A minibinder against a DUF192 domain-containing protein

The target was a DUF192 domain-containing protein from Eubacterium.

Target sequence: MKEAAVYIEKRKITNIKIANNFWTRFMGLMGKSPKQIENMGGLLIKPCSQIHMFFMKTPIDVIYLNKNNEIIKIDSEVPTGICCKKVKGSKSVLELPSGYATKLGFNSKDRLEVV

Starting binder: MSILEKLEAEIEEKIKQIKEIAENKGSKGALELYFFFRKKLAKIKRVAKKNEKEAEKEARQAVGAQNVMLAMLEKEQKEKEAAELLN

Backbone model:
């Protein structure tokens, strides 16, 4: 998977992996432990407007991004085993370890830079 | 048929659909999905011998994941065909 980092106003927030092909977008974080997710930092799924939690081992935090990488929705501690609803305007999704949206200081309308 | 038997049959049917896509379209993604769901079905059958409720839970997730996967495969195919028409 491709590696990158997330910045807000030139401040590095976290390292991430990018899921941008069929297999990686389908798999997402399936089967990953909380520690494995923490070690990777997060997963950016692009394109994406809707996520599934099938075969997830742990809840996660989910950040929905529009075409300008602005945060339009933050869902904390999304439960396993469900399919979430499509989020209008979402073009990509950042998946984080549970609690990390708050820990890393992500807020609605923040504009992310992915490098 | 029991609920679990119905779920297993549905999973098997969708595995056959995935196999046909992999064979007919040469999709690497479809082949990987075929093996992924074959392993899941095998696990569901093993768990069913010990705990039918747990096997049912796994089977419901497998059906849900297969529905997502088939929708993604269909979308990928339509996008590929559209690109070919433009060329």
């Amino acid at each position: 998977m491709k590696e990158a980092a997330v910045y807000i106003e030139k401040r590095k927030i976290t390292n991430i992996k990018i899921a941008n092909n069929f297999w990686t977008r389908f798999m997402g974080l399936m089967g990953k432990s909380p520690k494995q997710i923490e070690n990777m930092g997060g997963l950016l799924i692009k394109p994406c407007s809707q996520i599934h939690m099938f075969f997830m081992k742990t809840p996660i935090d989910v950040i929905y991004l529009n075409k300008n990488n602005e945060i339009i929705k933050i869902d904390s501690e999304v439960p396993t085993g469900i399919c979430c609803k499509k989020v209008k305007g979402s073009k990509s999704v950042l998946e984080l370890p549970s609690g990390y949206a708050t820990k890393l200081g992500f807020n609605s309308k923040d504009r992310l830079e992915v490098v | 048929m029991s609920i679990l038997e119905k779920l297993e049959a549905e999973i098997e049917e969708k595995i056959k659909q995935i196999k046909e896509i992999a064979e007919n379209k040469g999709s690497k993604g479809a082949l990987e999905l075929y093996f992924f769901f074959r392993k899941k079905l095998a696990k569901i059958k093993r768990v069913a011998k010990k705990n039918e409720k747990e096997a049912e839970k796994e089977a419901r997730q497998a059906v849900g994941a297969q529905n997502v996967m088939l929708a993604m495969l269909e979308k990928e195919q339509k996008e590929k065909e559209a690109a070919e028409l433009l060329n």

Every structure and every judgment of binding here came from computation rather than measurement.

The first step swapped a lysine on the binder's second helix, K40I, and predicted recognition of the target deteriorated sharply. K40 had rested against target F55, and the variant could not be placed on the target with confidence. Lysine's long, flexible chain may lie along an aromatic ring in a way that branched isoleucine cannot.

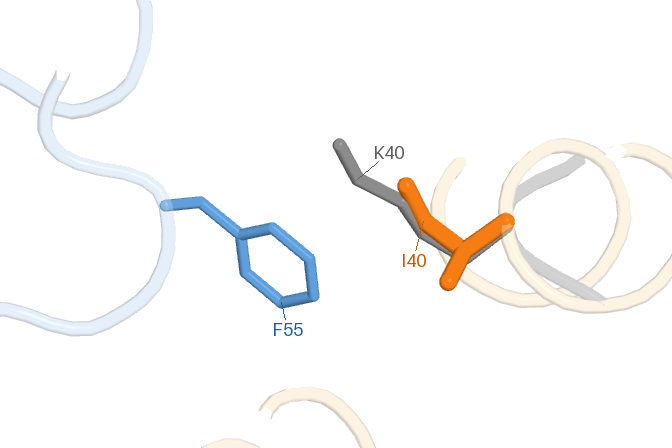
K40I beside target F55, with the old side chain gray, the new one orange and the target blue. In every panel, a dashed line is a polar contact in that particular model; the text counts only contacts that most of the models share.

Next to the baseline, still the starting design, V68M on the third helix was predicted to bind worse. Valine had touched target F26, H52 and F54. Methionine kept H52 but reached Q50 and C83 in place of the phenylalanines, apparently a poor exchange.

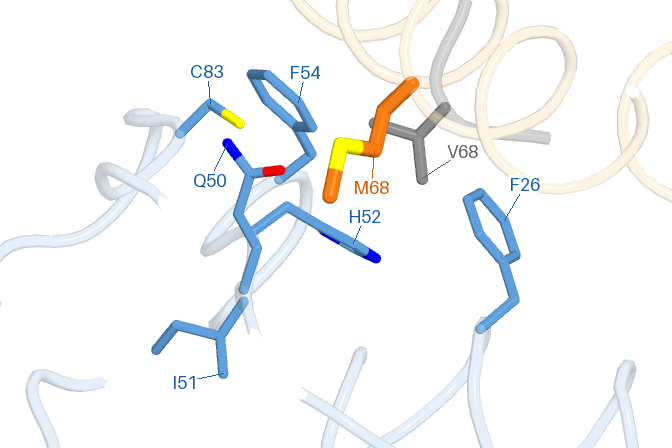
V68M among target F26, Q50, H52, F54 and C83.

Consider E76V, also on the third helix, which greatly worsened modelled binding. Glutamate had leaned on target F22, and no reliable complex emerged with valine. Shorter reach or valine's weaker preference for helices may have been responsible.

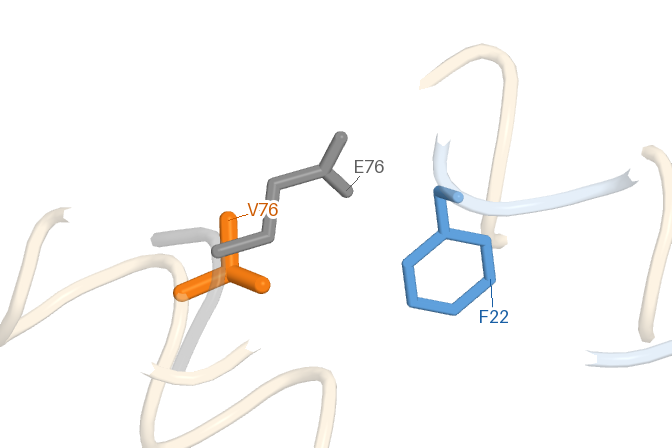
E76V beside target F22.

When E32R/E58L was made, predicted recognition improved greatly, and the variant became the baseline. On the second helix, arginine lay against target W23 as glutamate had; on the third, position 58 still only grazed target F55. Binder F36 lost touch with F55. These contacts did not explain the gain. Removing negative charge may have helped, but neither swap was tested alone.

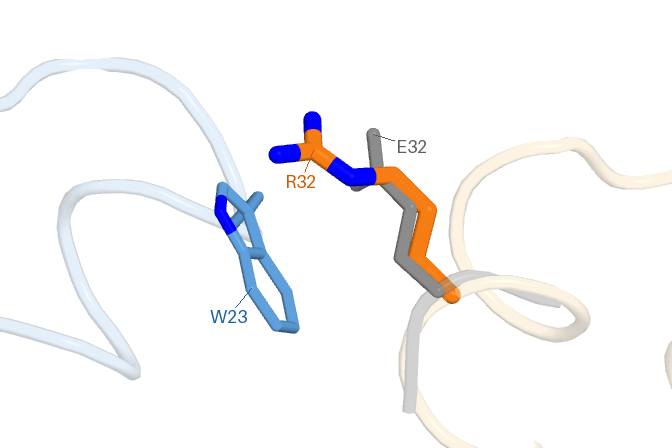
E32R beside target W23.

Against this new baseline, G64I/L73F on the third helix was predicted to bind far worse. Isoleucine pressed on target F54, which glycine had only brushed, and F73 added target W23 to its contact with F22. Binder I21 and A30 also met W23 while R32 and F36 lost it, and L33 traded target F22 for M27. The added bulk seemed to rearrange the packing rather than reinforce it.

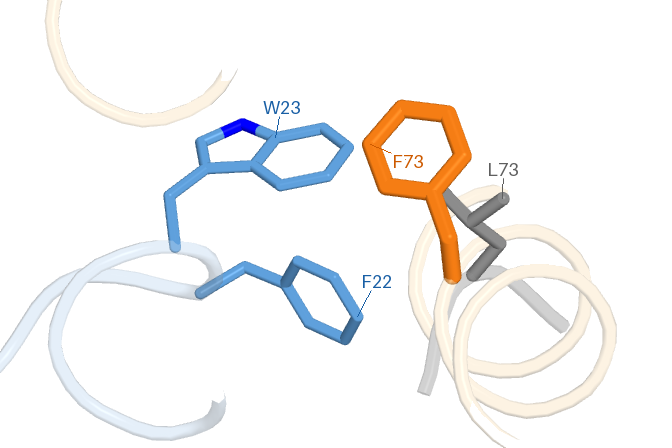
L73F beside target F22 and W23.

The next step returned to K40I, which worsened computed binding in this background too. Here isoleucine retained the contact with target F55, while target F26 passed from binder A65 to V68. A more hydrophobic side chain beside F55 was evidently no substitute for lysine.

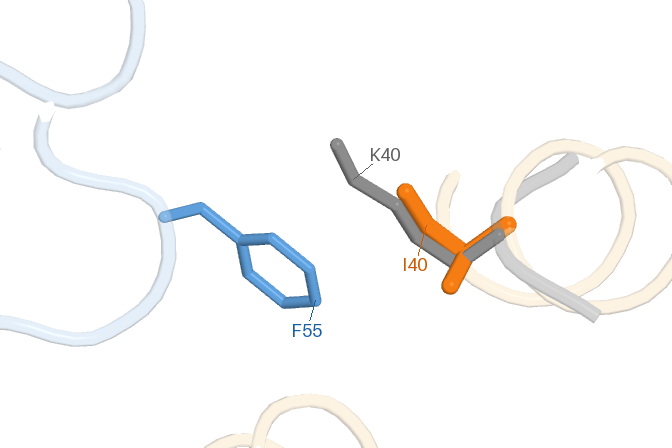
K40I next to target F55.

With V68T, predicted recognition deteriorated. Threonine stayed against target H52 but lost valine's contact with target F54. The side chains are nearly alike in shape, so the cost plausibly came from putting a hydroxyl where a methyl had suited the ring.

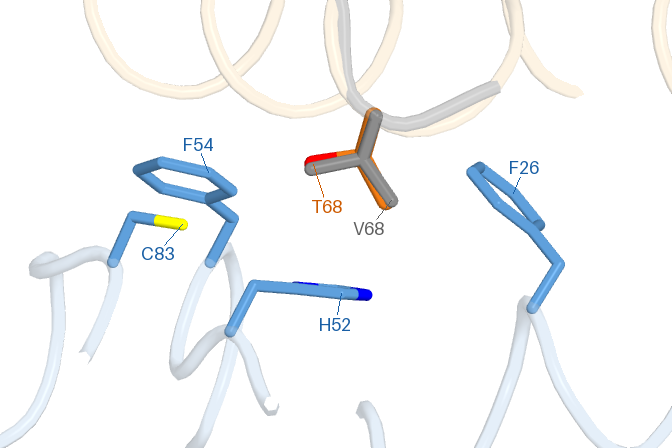
V68T among target F26, H52, F54 and C83.

Compared with the baseline, G64W/E76V was expected to bind far worse. Tryptophan spread across target H52, F54 and C83, while binder A65 lost F54 and binder V68 lost both H52 and F54. Position 76 only skimmed target F22 before and after. The indole may have crowded out its neighbours, although the step did not separate the swaps.

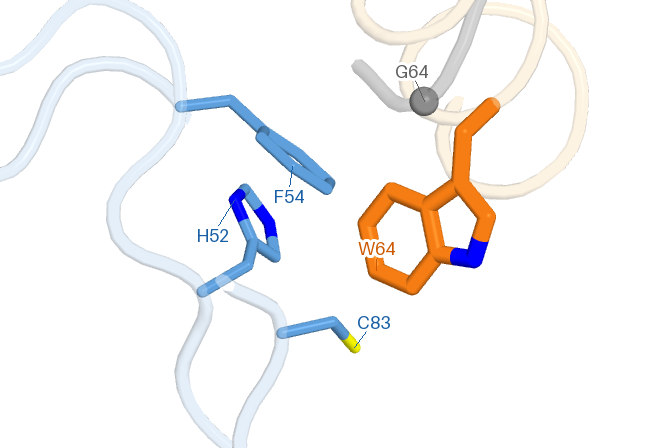
G64W among target H52, F54 and C83.

Consider R32Y, which weakened predicted binding severely. Tyrosine still met target W23, but binder F36, a helical turn away, parted from target W23, F26 and M27, and binder V68 picked up F26. A rigid ring at 32 may have disturbed the seating of F36.

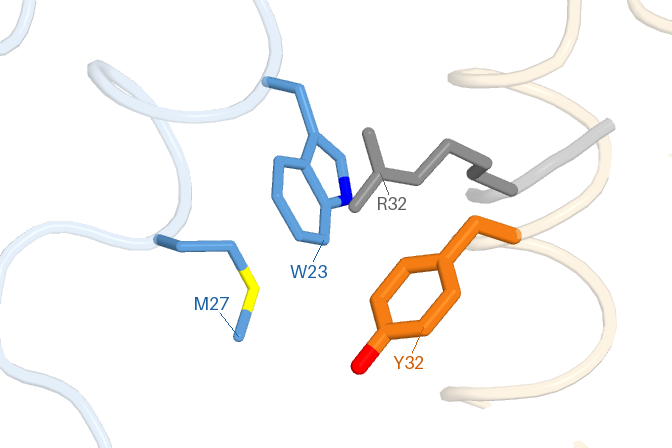
R32Y beside target W23 and M27.

Once Q61T was made on the third helix, modelled recognition fell steeply. Glutamine had lain against target F54 and F55 and formed a hydrogen bond with the F55 backbone. Threonine kept the packing but lost the bond, probably because it was too short to reach.

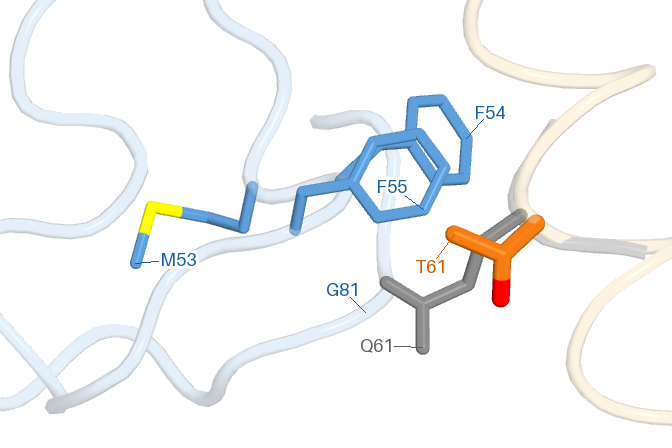
Q61T among target M53, F54, F55 and G81.

Next to the baseline, K40I/A62G was predicted to bind far worse. Both original residues had touched target F55, from the second and third helices respectively, and the variant found no dependable binding position. K40I alone had cost less on the same baseline, which suggested that glycine added harm by removing a methyl group or loosening the helix.

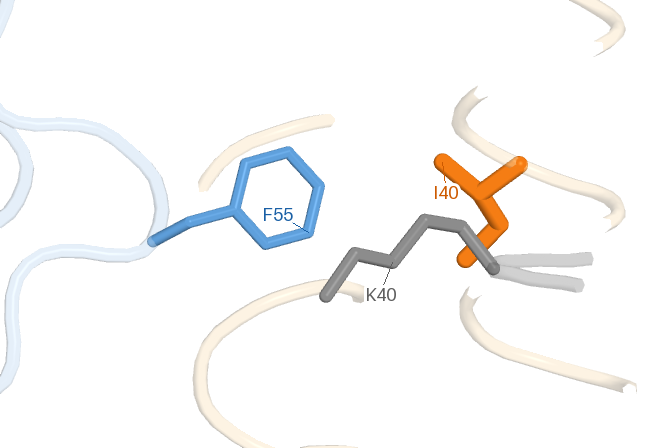
K40I with target F55.

The following step, F36I/G64A, greatly worsened computed binding. Binder F36 had nestled among target W23, F26, M27 and M30, whereas G64 had scarcely reached target F54. The variant's placement was uncertain. Losing a broad ring from that aromatic and methionine-rich patch was a plausible cause, but the alanine could also have contributed.

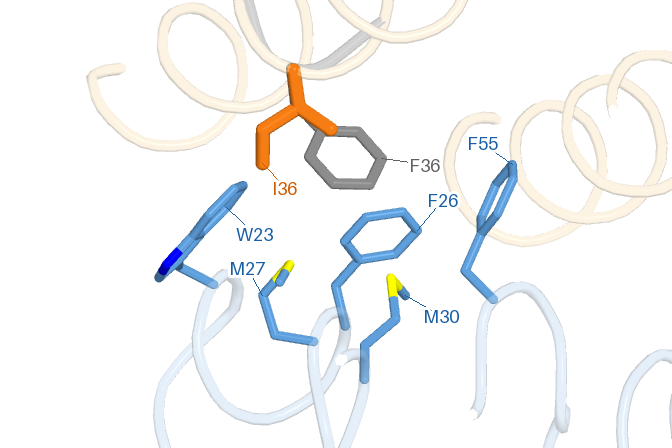
F36I among target W23, F26, M27, M30 and F55, with the variant laid onto the earlier design's pose.

When A62Y was made, predicted recognition deteriorated sharply. Alanine had sat against target F55, and tyrosine yielded no convincing complex. There was probably too little room for a large ring.

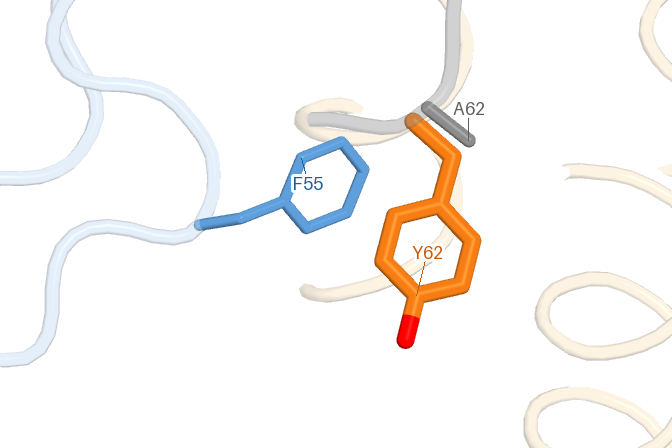
A62Y beside target F55.

Set against the baseline, G29N/V68R was predicted to bind better, and both swaps were carried forward. Asparagine on the second helix reached target F22, where glycine had made no lasting contact. Arginine gave up target F54, kept H52 and donated a hydrogen bond to the backbone of target Q50. Binder F36 and L58 gained target F55, and M69 gained F22, while binder F37 and A65 left target F26, and M72 left R25. Arginine's long reach and polar tip may have offered what methionine and threonine could not, but the gain belonged to the pair.

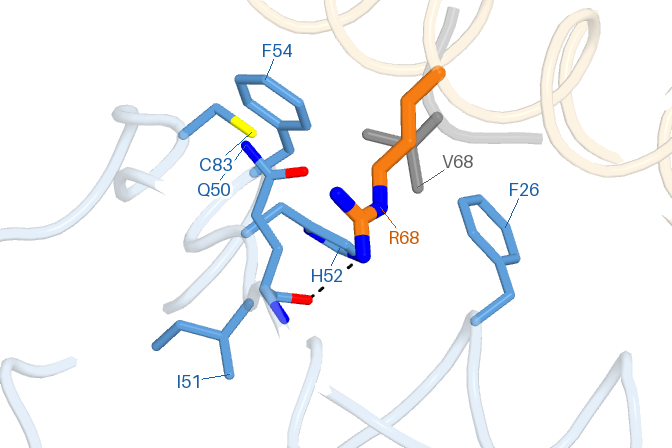
V68R among target F26, Q50, H52, F54 and C83.

Consider L33G on the second helix, which improved modelled binding and entered the baseline. Leucine had touched target F22, W23 and F26, whereas glycine merely brushed W23. In return, binder F37 and A65 regained target F26, and binder M69 reached W23, though F36 lost target F55. Removing the leucine may have let the target's rings settle closer to the surrounding side chains.

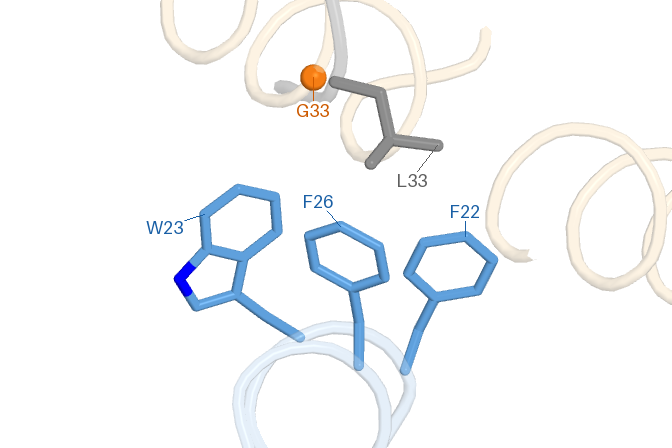
L33G beside target F22, W23 and F26.

With F36A/M69R, predicted recognition deteriorated severely, and no trustworthy arrangement of the complex remained. Binder F36 had covered target W23, F26, M27 and M30, and binder M69 had covered target F22, W23 and F26. One swap removed a ring from this hydrophobic centre and the other introduced a charge; either or both could have caused the loss.

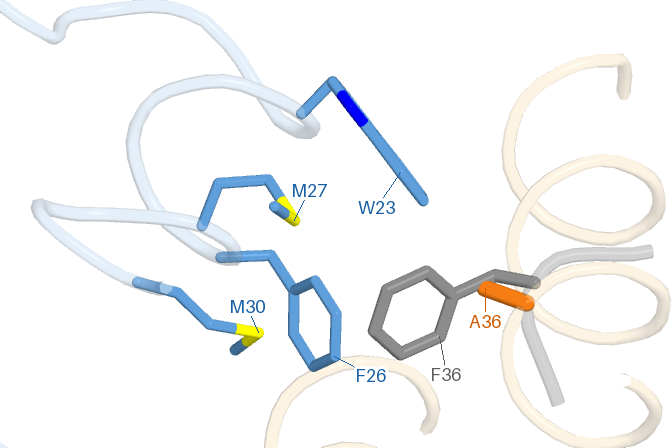
F36A among target W23, F26, M27 and M30, with the variant laid onto the earlier design's pose.

The best design of the series carried G29N/E32R/L33G/E58L/V68R. Its interface was modelled with confidence, and it was predicted to bind far better than the start.

Final binder: MSILEKLEAEIEEKIKQIKEIAENKGSKNALRGYFFFRKKLAKIKRVAKKNEKEAEKLARQAVGAQNRMLAMLEKEQKEKEAAELLN

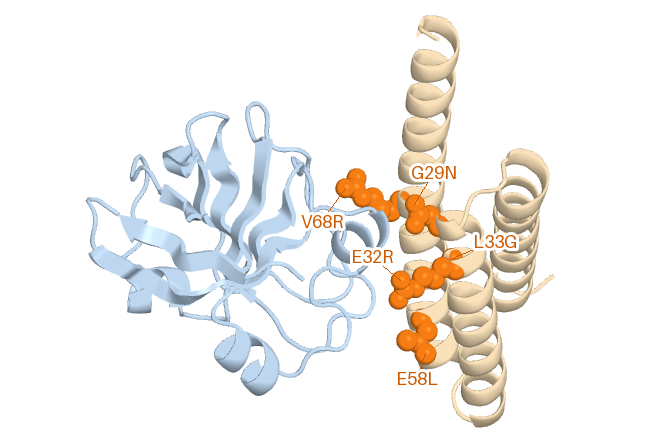
The whole final complex, with the target pale blue, the binder pale orange and the side chains that differ from the start as orange spheres.

The predictions favored a binder that covered two largely aromatic patches. The target's helical F22, W23, F26 and M27, with nearby M30, were met by aromatic side chains at binder positions 36 and 37, methionines at 69 and 72, and leucine at 73. Glycine was preferred to leucine at binder position 33 and arginine to tyrosine at 32, with N29 alongside target F22.

At the target's loop residues H52, F54 and F55, the predictions favored binder K40, a small A62, and Q61 with its hydrogen bond to the target backbone, while binder A65 bridged the patches. Binder L58 and R68 belonged to the preferred set, though each arrived with a second swap, and R68 retained only its contact with target H52 in the final model.

The predictions argued against isoleucine at binder position 40, threonine at 61, a large ring at 62, methionine or threonine at 68, and valine at 76. Variants that replaced F36, enlarged G64 or L73, or charged M69 also fared poorly, although these were tested only in pairs. Overall, the predictions favored leaving room for the target's rings over adding hydrophobic bulk around them.